Antibody variants against Chryseobacterium acetolactate synthase

Our target is acetolactate synthase from Chryseobacterium: MKTEHKEYTITAYTEDYFGLISRINAIFSRRRISIQTFHVGPSETETVKKFIIVIRETEESVQKITRQMEKQVDVLEVHYHKNPHFTAMEYAS

Our starting antibody Fv, numbered sequentially along each chain, is: VH: QVQLKESGPGLVAPSQSLSITCTVSGFPLAKNTVNWVRQPPGKGLEWLGMIRIVGITAYNSALKSRLSISKDNSKSQVFLKMNSLHTDDTARYYCARSRLNTLAYWGQGTTLTVSS VL: DIQMTQSPASLSASVGETVTITCRASGNVGEFVAWYQQKQGKSPQLLVYYTDSLEDGVPSRFSGSGSGTQYSLKINSLQPEDFGSYYCQHKSEDRFTFGGGTKLEIK

In silico complex, binder last:
Amino acid sequence: MKTEHKEYTITAYTEDYFGLISRINAIFSRRRISIQTFHVGPSETETVKKFIIVIRETEESVQKITRQMEKQVDVLEVHYHKNPHFTAMEYAS
Amino acid sequence: QVQLKESGPGLVAPSQSLSITCTVSGFPLAKNTVNWVRQPPGKGLEWLGMIRIVGITAYNSALKSRLSISKDNSKSQVFLKMNSLHTDDTARYYCARSRLNTLAYWGQGTTLTVSS
Amino acid sequence: DIQMTQSPASLSASVGETVTITCRASGNVGEFVAWYQQKQGKSPQLLVYYTDSLEDGVPSRFSGSGSGTQYSLKINSLQPEDFGSYYCQHKSEDRFTFGGGTKLEIK
């Protein structure tokens, strides 16, 4: 099993719904994930909001998180990419 | 009643360019990602690319230099352009709407034949 | 890029039999594997998502399973309408990838 953490940027596009921030944050806090950056603001498309969240995790963890985010009511789209300039951290057992 | 419908030229000569239009209804194009997939006769499915809700595109790496996807939200239309056609590009071309990391809603597809 | 190797490429079975189609990923896909059915002359239709979740309207004789790099679609009590082609699929980052397909022929 791979234990190497890399840095990922998660981008989510959403409806403009005020309670969504709490629900998204809960996904991370329940997994005890430290959020490096959390931004929410306007997107390129009117009436659509954009979340930008940076975390340091395994890709498997990021995939599970993004799938859970996609299931939230008012989340329209989620994608992620690996940040190319992050020095990997390894976590032992 | 989510619907997607492809329309294209049917027959195109090699080295020419393809333009196929996907017209959608039953959902707002501005809030949904649309994909293009093709299937050569008797062969499997090949993902070509997608256009996200904010207009950002991604493409199959093997075909990236020849593909362009764009859309017009006000007309509910997504466009696929492919340059430098080969006979190997003969296929049925589909558009499909993404859901939950899958392609849950598909058009009927339109056949492109590339022949002299 | 992750490749999805699907087997068998073709399969013949009788009505009432149980068949299993497998898909092997070249790397970790996080259990985000989907399965599609394509009847001849028709568009693909989603059967299973998230490895083992059935799409609405799909008969319970279909089931998916797997973890890591190995995934399966099982069809219990095969029916005449199950004839066609089956594809596995995953998505990582900005790319969808399909398996090569399995043609299921009913004897």

All structures and binding effects here are computed, and only experiments could confirm them.

(1) We begin with light-chain p.Tyr50Gln and p.Glu93Leu. Tyr50 rests against target Arg67 and Lys71, while Glu93 touches target Tyr80 and hydrogen-bonds to the Lys82 backbone. I'd call the pair a loser for predicted binding. No reliable pose emerges, so we cannot divide the blame, and we keep the parent sequence.

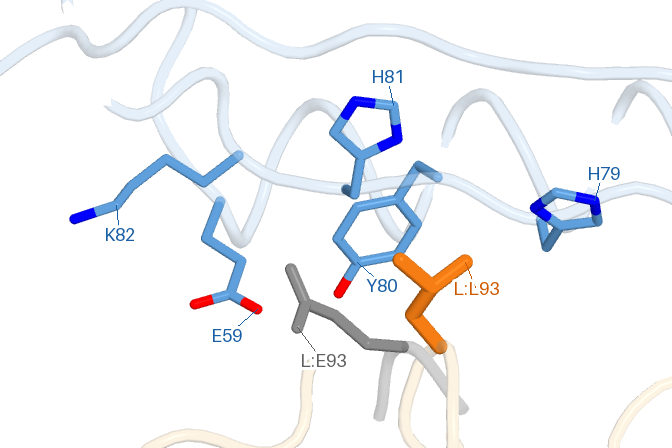
Light-chain p.Glu93Leu is overlaid on the parent pose near target Tyr80 and Lys82, with the old side chain gray, the new one orange and target residues blue. Only one of the repeated predictions is pictured each time, with dashes for its possible hydrogen bonds; a bond that most other predictions lack is treated as absent in the text.

(2) Next comes light-chain p.Glu31Ile, where the glutamate has no lasting target contact. As for binding, this mutant is predicted to hold far more tightly. Ile31 lies against Gln63 and Arg67 on the target helix, and its backbone hydrogen-bonds to Gln63. A hydrophobic branch probably suits the carbon stems of these polar residues. This becomes the parent sequence.

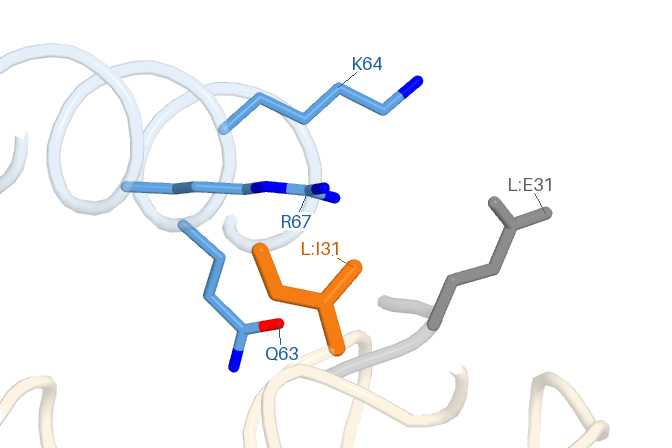
Light-chain p.Glu31Ile is shown with target Gln63, Lys64 and Arg67.

(3) Light-chain p.Tyr50Lys replaces a ring that now touches target Arg67, Glu70 and Lys71 and hydrogen-bonds to Glu70. It is likely a large setback for predicted binding, so we discard it. The model cannot place this mutant confidently; perhaps the two basic target residues repel the added positive charge.

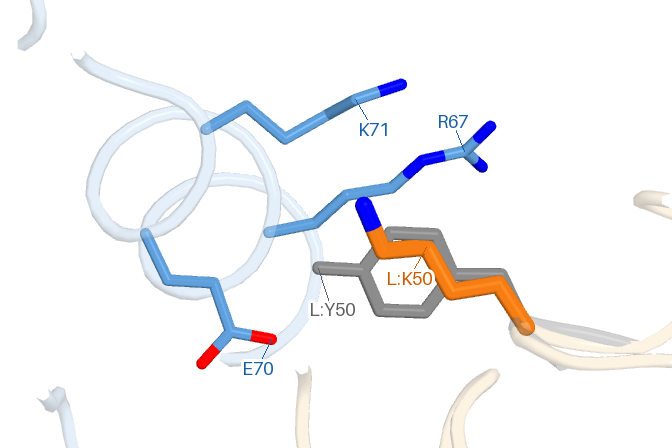
Light-chain p.Tyr50Lys is overlaid on the parent pose near target Arg67, Glu70 and Lys71.

(4) Now take heavy-chain p.Val54His with p.Ile56Val. Val54 contacts target Tyr13 and Glu44, and Ile56 grazes Tyr13. I'd call this a big loser for modelled binding, and the parent sequence stands. Without a dependable pose, contacts cannot tell us why.

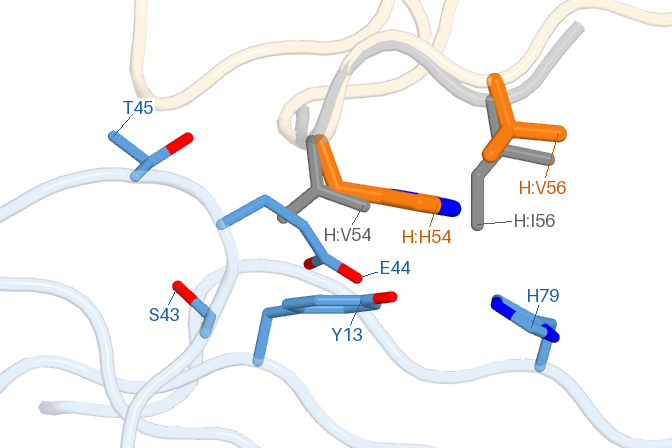
Heavy-chain p.Val54His and p.Ile56Val appear with target Tyr13 and Glu44.

(5) We combine light-chain p.Gly30Leu and p.Tyr50Thr. Gly30 brushes target Gln63, and Tyr50 spans target Arg67, Glu70 and Lys71. Regarding this pair, we expect far looser binding and keep neither. Leu30 reaches target Glu59 and Gln63, but Thr50 retains only Arg67, and heavy-chain Asn101 loses its hydrogen bond to Glu70. Either replacement could be responsible.

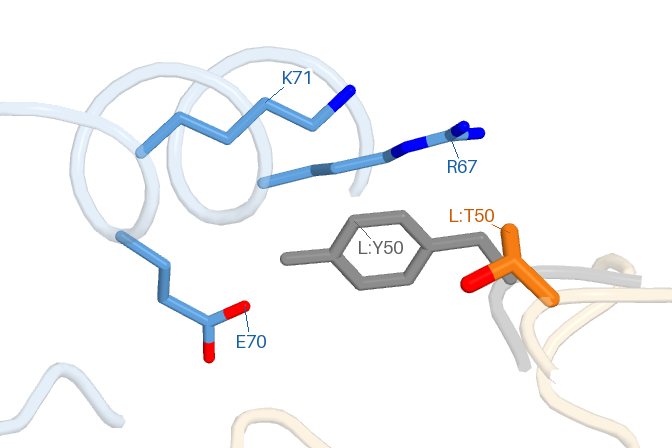
Light-chain p.Tyr50Thr is shown with target Arg67, Glu70 and Lys71.

(6) Light-chain p.Ile31Trp enlarges the side chain lying on target Gln63 and Arg67. This is likely a major setback for computed affinity, so isoleucine stays. Trp31 preserves the backbone hydrogen bond but leans on target Lys64 instead, suggesting that the indole is too bulky for the original spot.

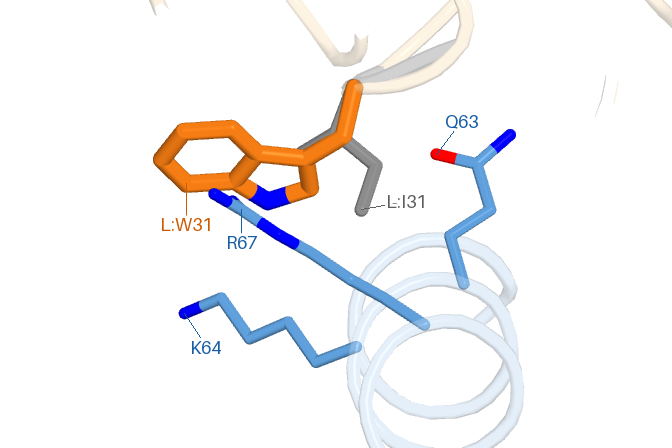
Light-chain p.Ile31Trp appears with target Gln63, Lys64 and Arg67.

(7) Heavy-chain p.Arg99Tyr changes a CDR-H3 residue with no consistent target contact. I'd call it neutral for predicted binding. Tyrosine finds no steady partner either, which probably explains the indifference, and we retain arginine.

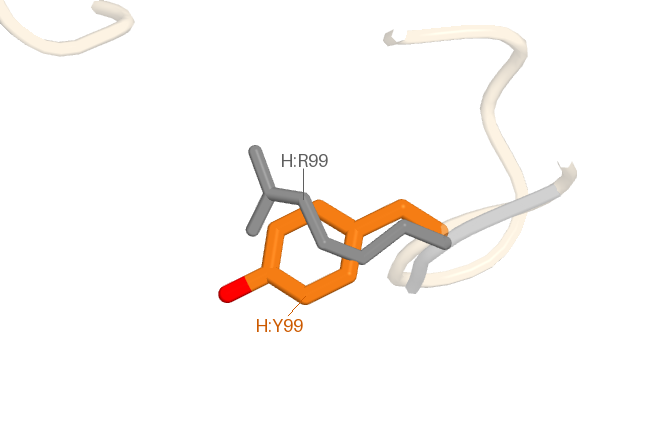
Heavy-chain p.Arg99Tyr is shown with no target residue near enough to draw.

(8) Heavy-chain p.Arg52Thr replaces an arginine that forms a salt bridge with target Glu77 and rests on His79. On this mutant, the prediction is tighter binding. Thr52 only skims His79, but heavy-chain Thr33 gains a backbone hydrogen bond to Glu77, and heavy-chain Ile53 reaches target Tyr13. A shorter side chain may let its neighbours settle against the target's strands, outweighing the loss of the bridge and some packing elsewhere. We carry it forward.

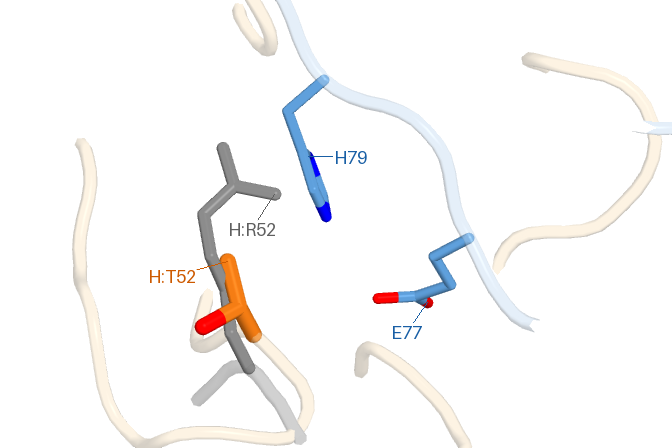
Heavy-chain p.Arg52Thr appears with target Glu77 and His79.

(9) Next door is heavy-chain p.Ile53Leu, where isoleucine touches target Tyr13, Val48 and Leu76. It is likely an improvement in modelled binding. Leu53 keeps Tyr13 and Leu76 and trades Val48 for target Glu77. Moving the branch point outward may fit this largely hydrophobic patch better. Leucine joins the parent sequence.

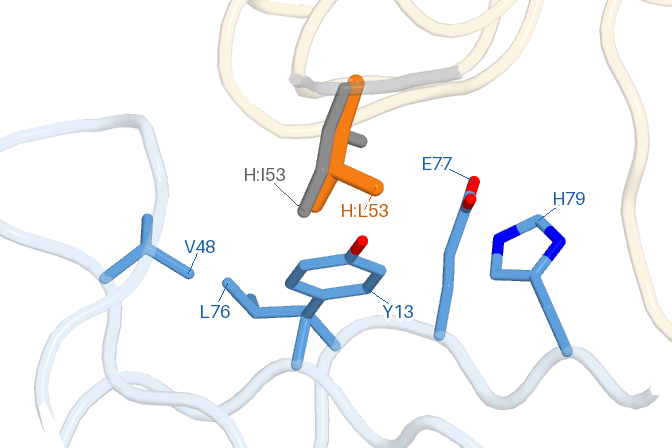
Heavy-chain p.Ile53Leu is shown with target Tyr13, Val48, Leu76 and Glu77.

(10) Light-chain p.Gly30Tyr adds a ring where glycine lightly touches target Glu60 and Gln63. I'd call it a loser for predicted binding, by a wide margin. Tyr30 contacts both residues and target Glu59, but light-chain Lys91 loses its backbone hydrogen bond to Gln63. The loop may need glycine's small size or flexibility, and we keep it.

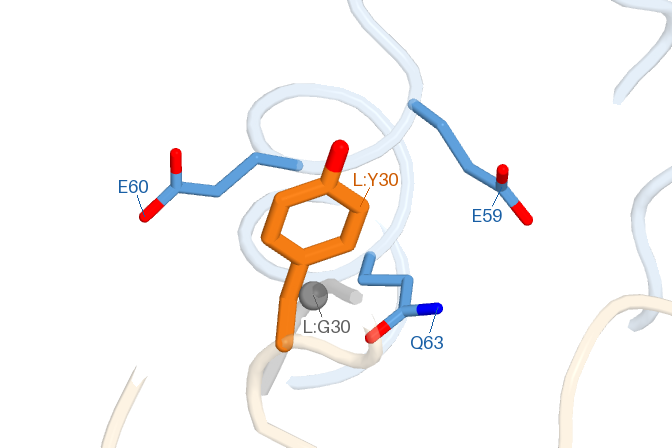
Light-chain p.Gly30Tyr appears with target Glu59, Glu60 and Gln63.

(11) Heavy-chain p.Leu53Trp alters the residue nestled against target Tyr13, Leu76 and Glu77. As for this replacement, computed binding is far looser, and leucine remains. No trustworthy pose results, so I can only suggest that the patch lacks room for tryptophan.

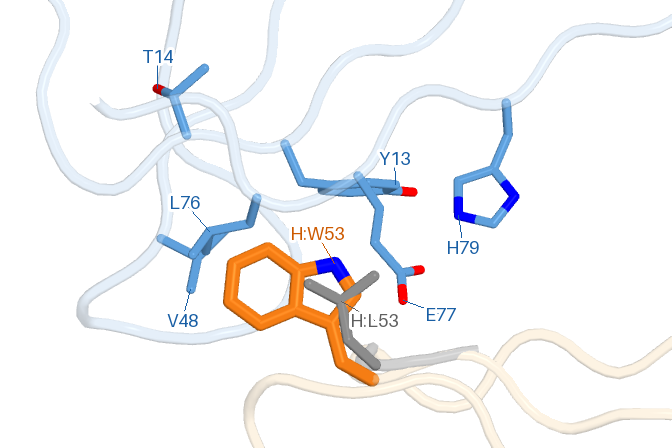
Heavy-chain p.Leu53Trp is overlaid on the parent pose near target Tyr13, Leu76 and Glu77.

(12) Here we pair heavy-chain p.Asn101His with light-chain p.Ile31Lys. Asn101 hydrogen-bonds to target Glu70, and Ile31 covers target Gln63, Lys64 and Arg67. The pair is likely a severe setback for predicted binding, and we drop it. His101 makes only glancing contacts, while Lys31 disengages, possibly repelled by Lys64 and Arg67. We cannot separate the two effects.

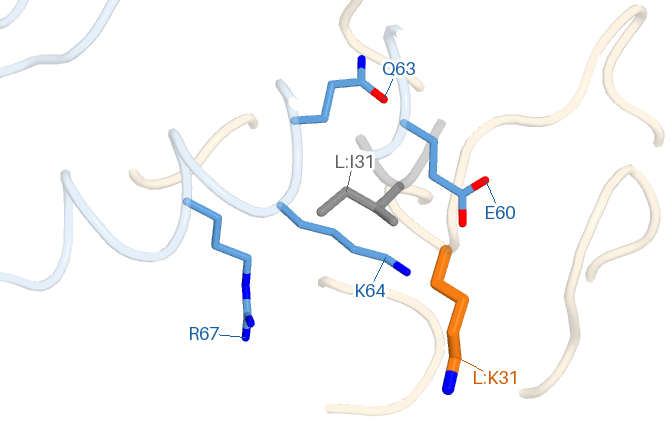
Light-chain p.Ile31Lys is shown with target Gln63, Lys64 and Arg67.

(13) Consider light-chain p.Tyr50Asn, with the tyrosine now touching only target Arg67. I'd call this neutral for expected binding, so the parent sequence is unchanged. Asn50 hardly reaches Arg67, but light-chain Phe32 picks up that contact and may compensate. The ring seems dispensable in this setting.

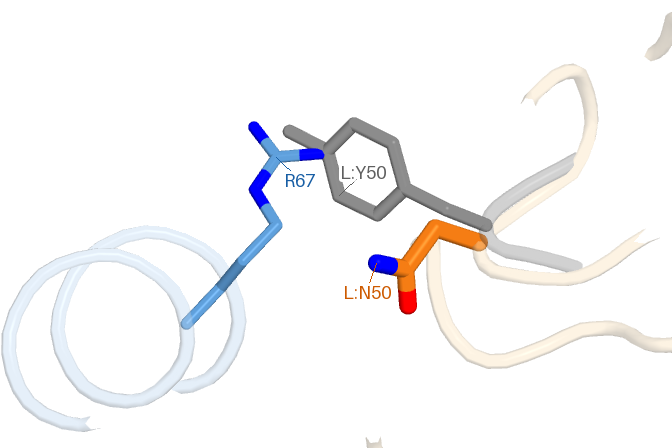
Light-chain p.Tyr50Asn appears with target Arg67.

(14) Heavy-chain p.Asn101Tyr replaces the amide that hydrogen-bonds to target Glu70. For this mutant, the model gives far looser binding, so asparagine stays. Tyr101 touches target Thr66 and Glu70 and bonds to the Val78 backbone, but the original hydrogen bond disappears. So does the backbone bond from heavy-chain Thr33 to target Glu77, suggesting that the ring displaces neighbouring loops.

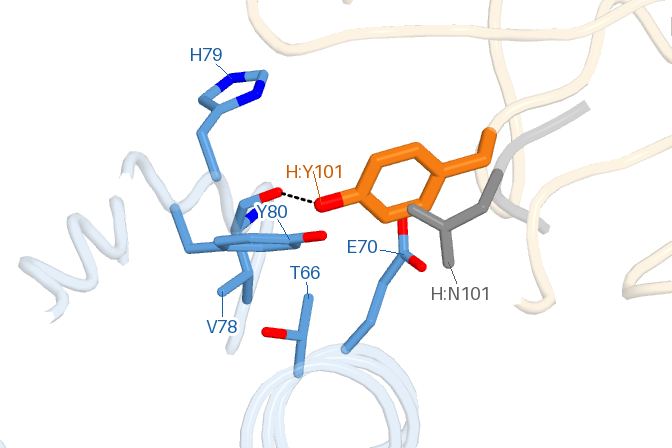
Heavy-chain p.Asn101Tyr is shown with target Thr66, Glu70 and Val78.

(15) Now we combine light-chain p.Gly30Pro and p.Ser92Arg. Gly30 grazes target Glu60 and Gln63, and Ser92 hydrogen-bonds to target Glu59. This is likely a large setback for computed binding, and we set it aside. Arg92 forms a salt bridge with Glu59, but Pro30 has no steady contact, and light-chain Ile31 loses its backbone bond to Gln63. Proline may distort the loop, though this mutant does not isolate it.

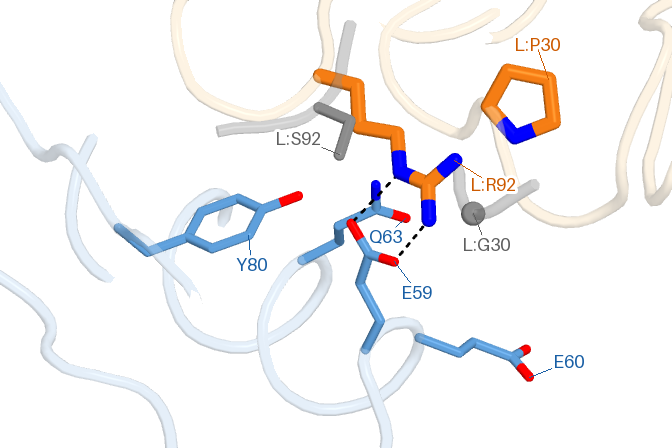
Light-chain p.Gly30Pro and p.Ser92Arg appear with target Glu59, Glu60 and Gln63.

(16) Light-chain p.Phe32Ile comes together with light-chain p.Ser92Arg. Phe32 rests on target Gln63, and Ser92 bonds to target Glu59. I'd call the pair a winner for predicted binding, and we adopt both. Ile32 keeps Gln63, Arg92 makes a salt bridge to Glu59, and light-chain Val29 takes over a backbone bond to Gln63 from light-chain Lys91. Charge pairing and a reseated loop may both contribute.

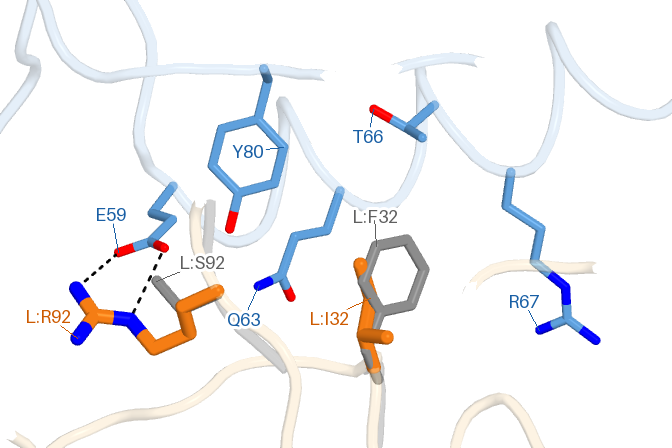
Light-chain p.Phe32Ile and p.Ser92Arg are shown with target Glu59 and Gln63.

(17) Light-chain p.Ile32Phe restores the ring where isoleucine touches target Gln63, leaving light-chain Arg92 in place. It is likely a setback for modelled binding, so Ile32 stays. Phenylalanine adds contacts with target Thr66 and Arg67, yet light-chain Ser53 loses its hydrogen bond to Arg67, and light-chain Ile31 leaves target Glu60. Isoleucine itself therefore seems to help, perhaps by leaving its neighbours room.

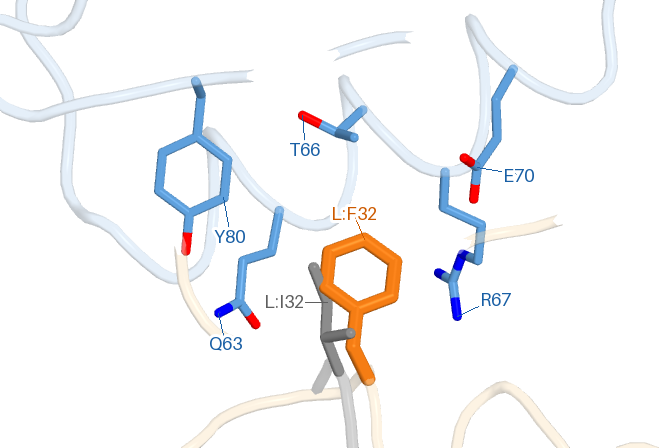
Light-chain p.Ile32Phe appears with target Gln63, Thr66 and Arg67.

Our best design is mutant 16, predicted to bind far better than the start. It carries heavy-chain p.Arg52Thr and p.Ile53Leu, with light-chain p.Glu31Ile, p.Phe32Ile and p.Ser92Arg.

Its sequence is: VH: QVQLKESGPGLVAPSQSLSITCTVSGFPLAKNTVNWVRQPPGKGLEWLGMITLVGITAYNSALKSRLSISKDNSKSQVFLKMNSLHTDDTARYYCARSRLNTLAYWGQGTTLTVSS VL: DIQMTQSPASLSASVGETVTITCRASGNVGIIVAWYQQKQGKSPQLLVYYTDSLEDGVPSRFSGSGSGTQYSLKINSLQPEDFGSYYCQHKREDRFTFGGGTKLEIK

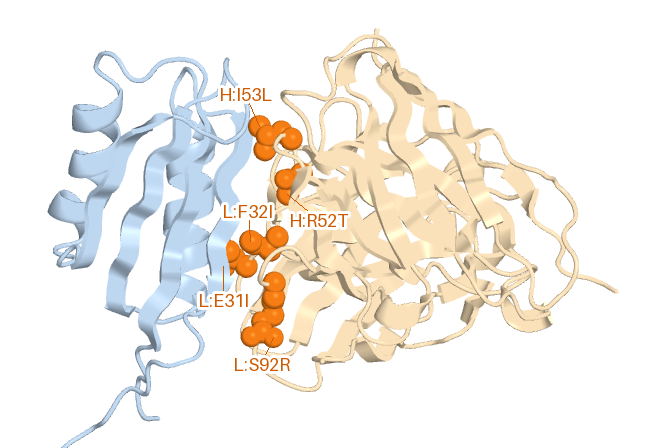
The final complex has the target pale blue, the binder pale orange and the changed side chains as orange spheres.

So what does this target want? Along its helix, the predictions favor medium-sized aliphatic side chains at light-chain 31 and 32, glycine at light-chain 30, and backbone hydrogen bonds to target Gln63. They also favor a compact hydrogen-bond donor, heavy-chain Asn101, facing target Glu70. Light-chain Arg92 complements target Glu59, although its separate benefit is uncertain.

On the target's strands, they favor a short threonine at heavy-chain 52 and leucine at heavy-chain 53, the latter against target Tyr13 and Leu76. Heavy-chain Lys31, Thr33 and Val54 meet target Glu15, Glu77 and Tyr13 respectively, and light-chain Glu93 and Asp94 line target His79 to Lys82, though none of these is tested alone.

The predictions argue against large aromatics at light-chain 30 and 31 or heavy-chain 53 and 101, and against lysine at light-chain 50, beside the target's basic residues. They tend to favor a side chain that fits among its neighbours over one that simply touches more of the target.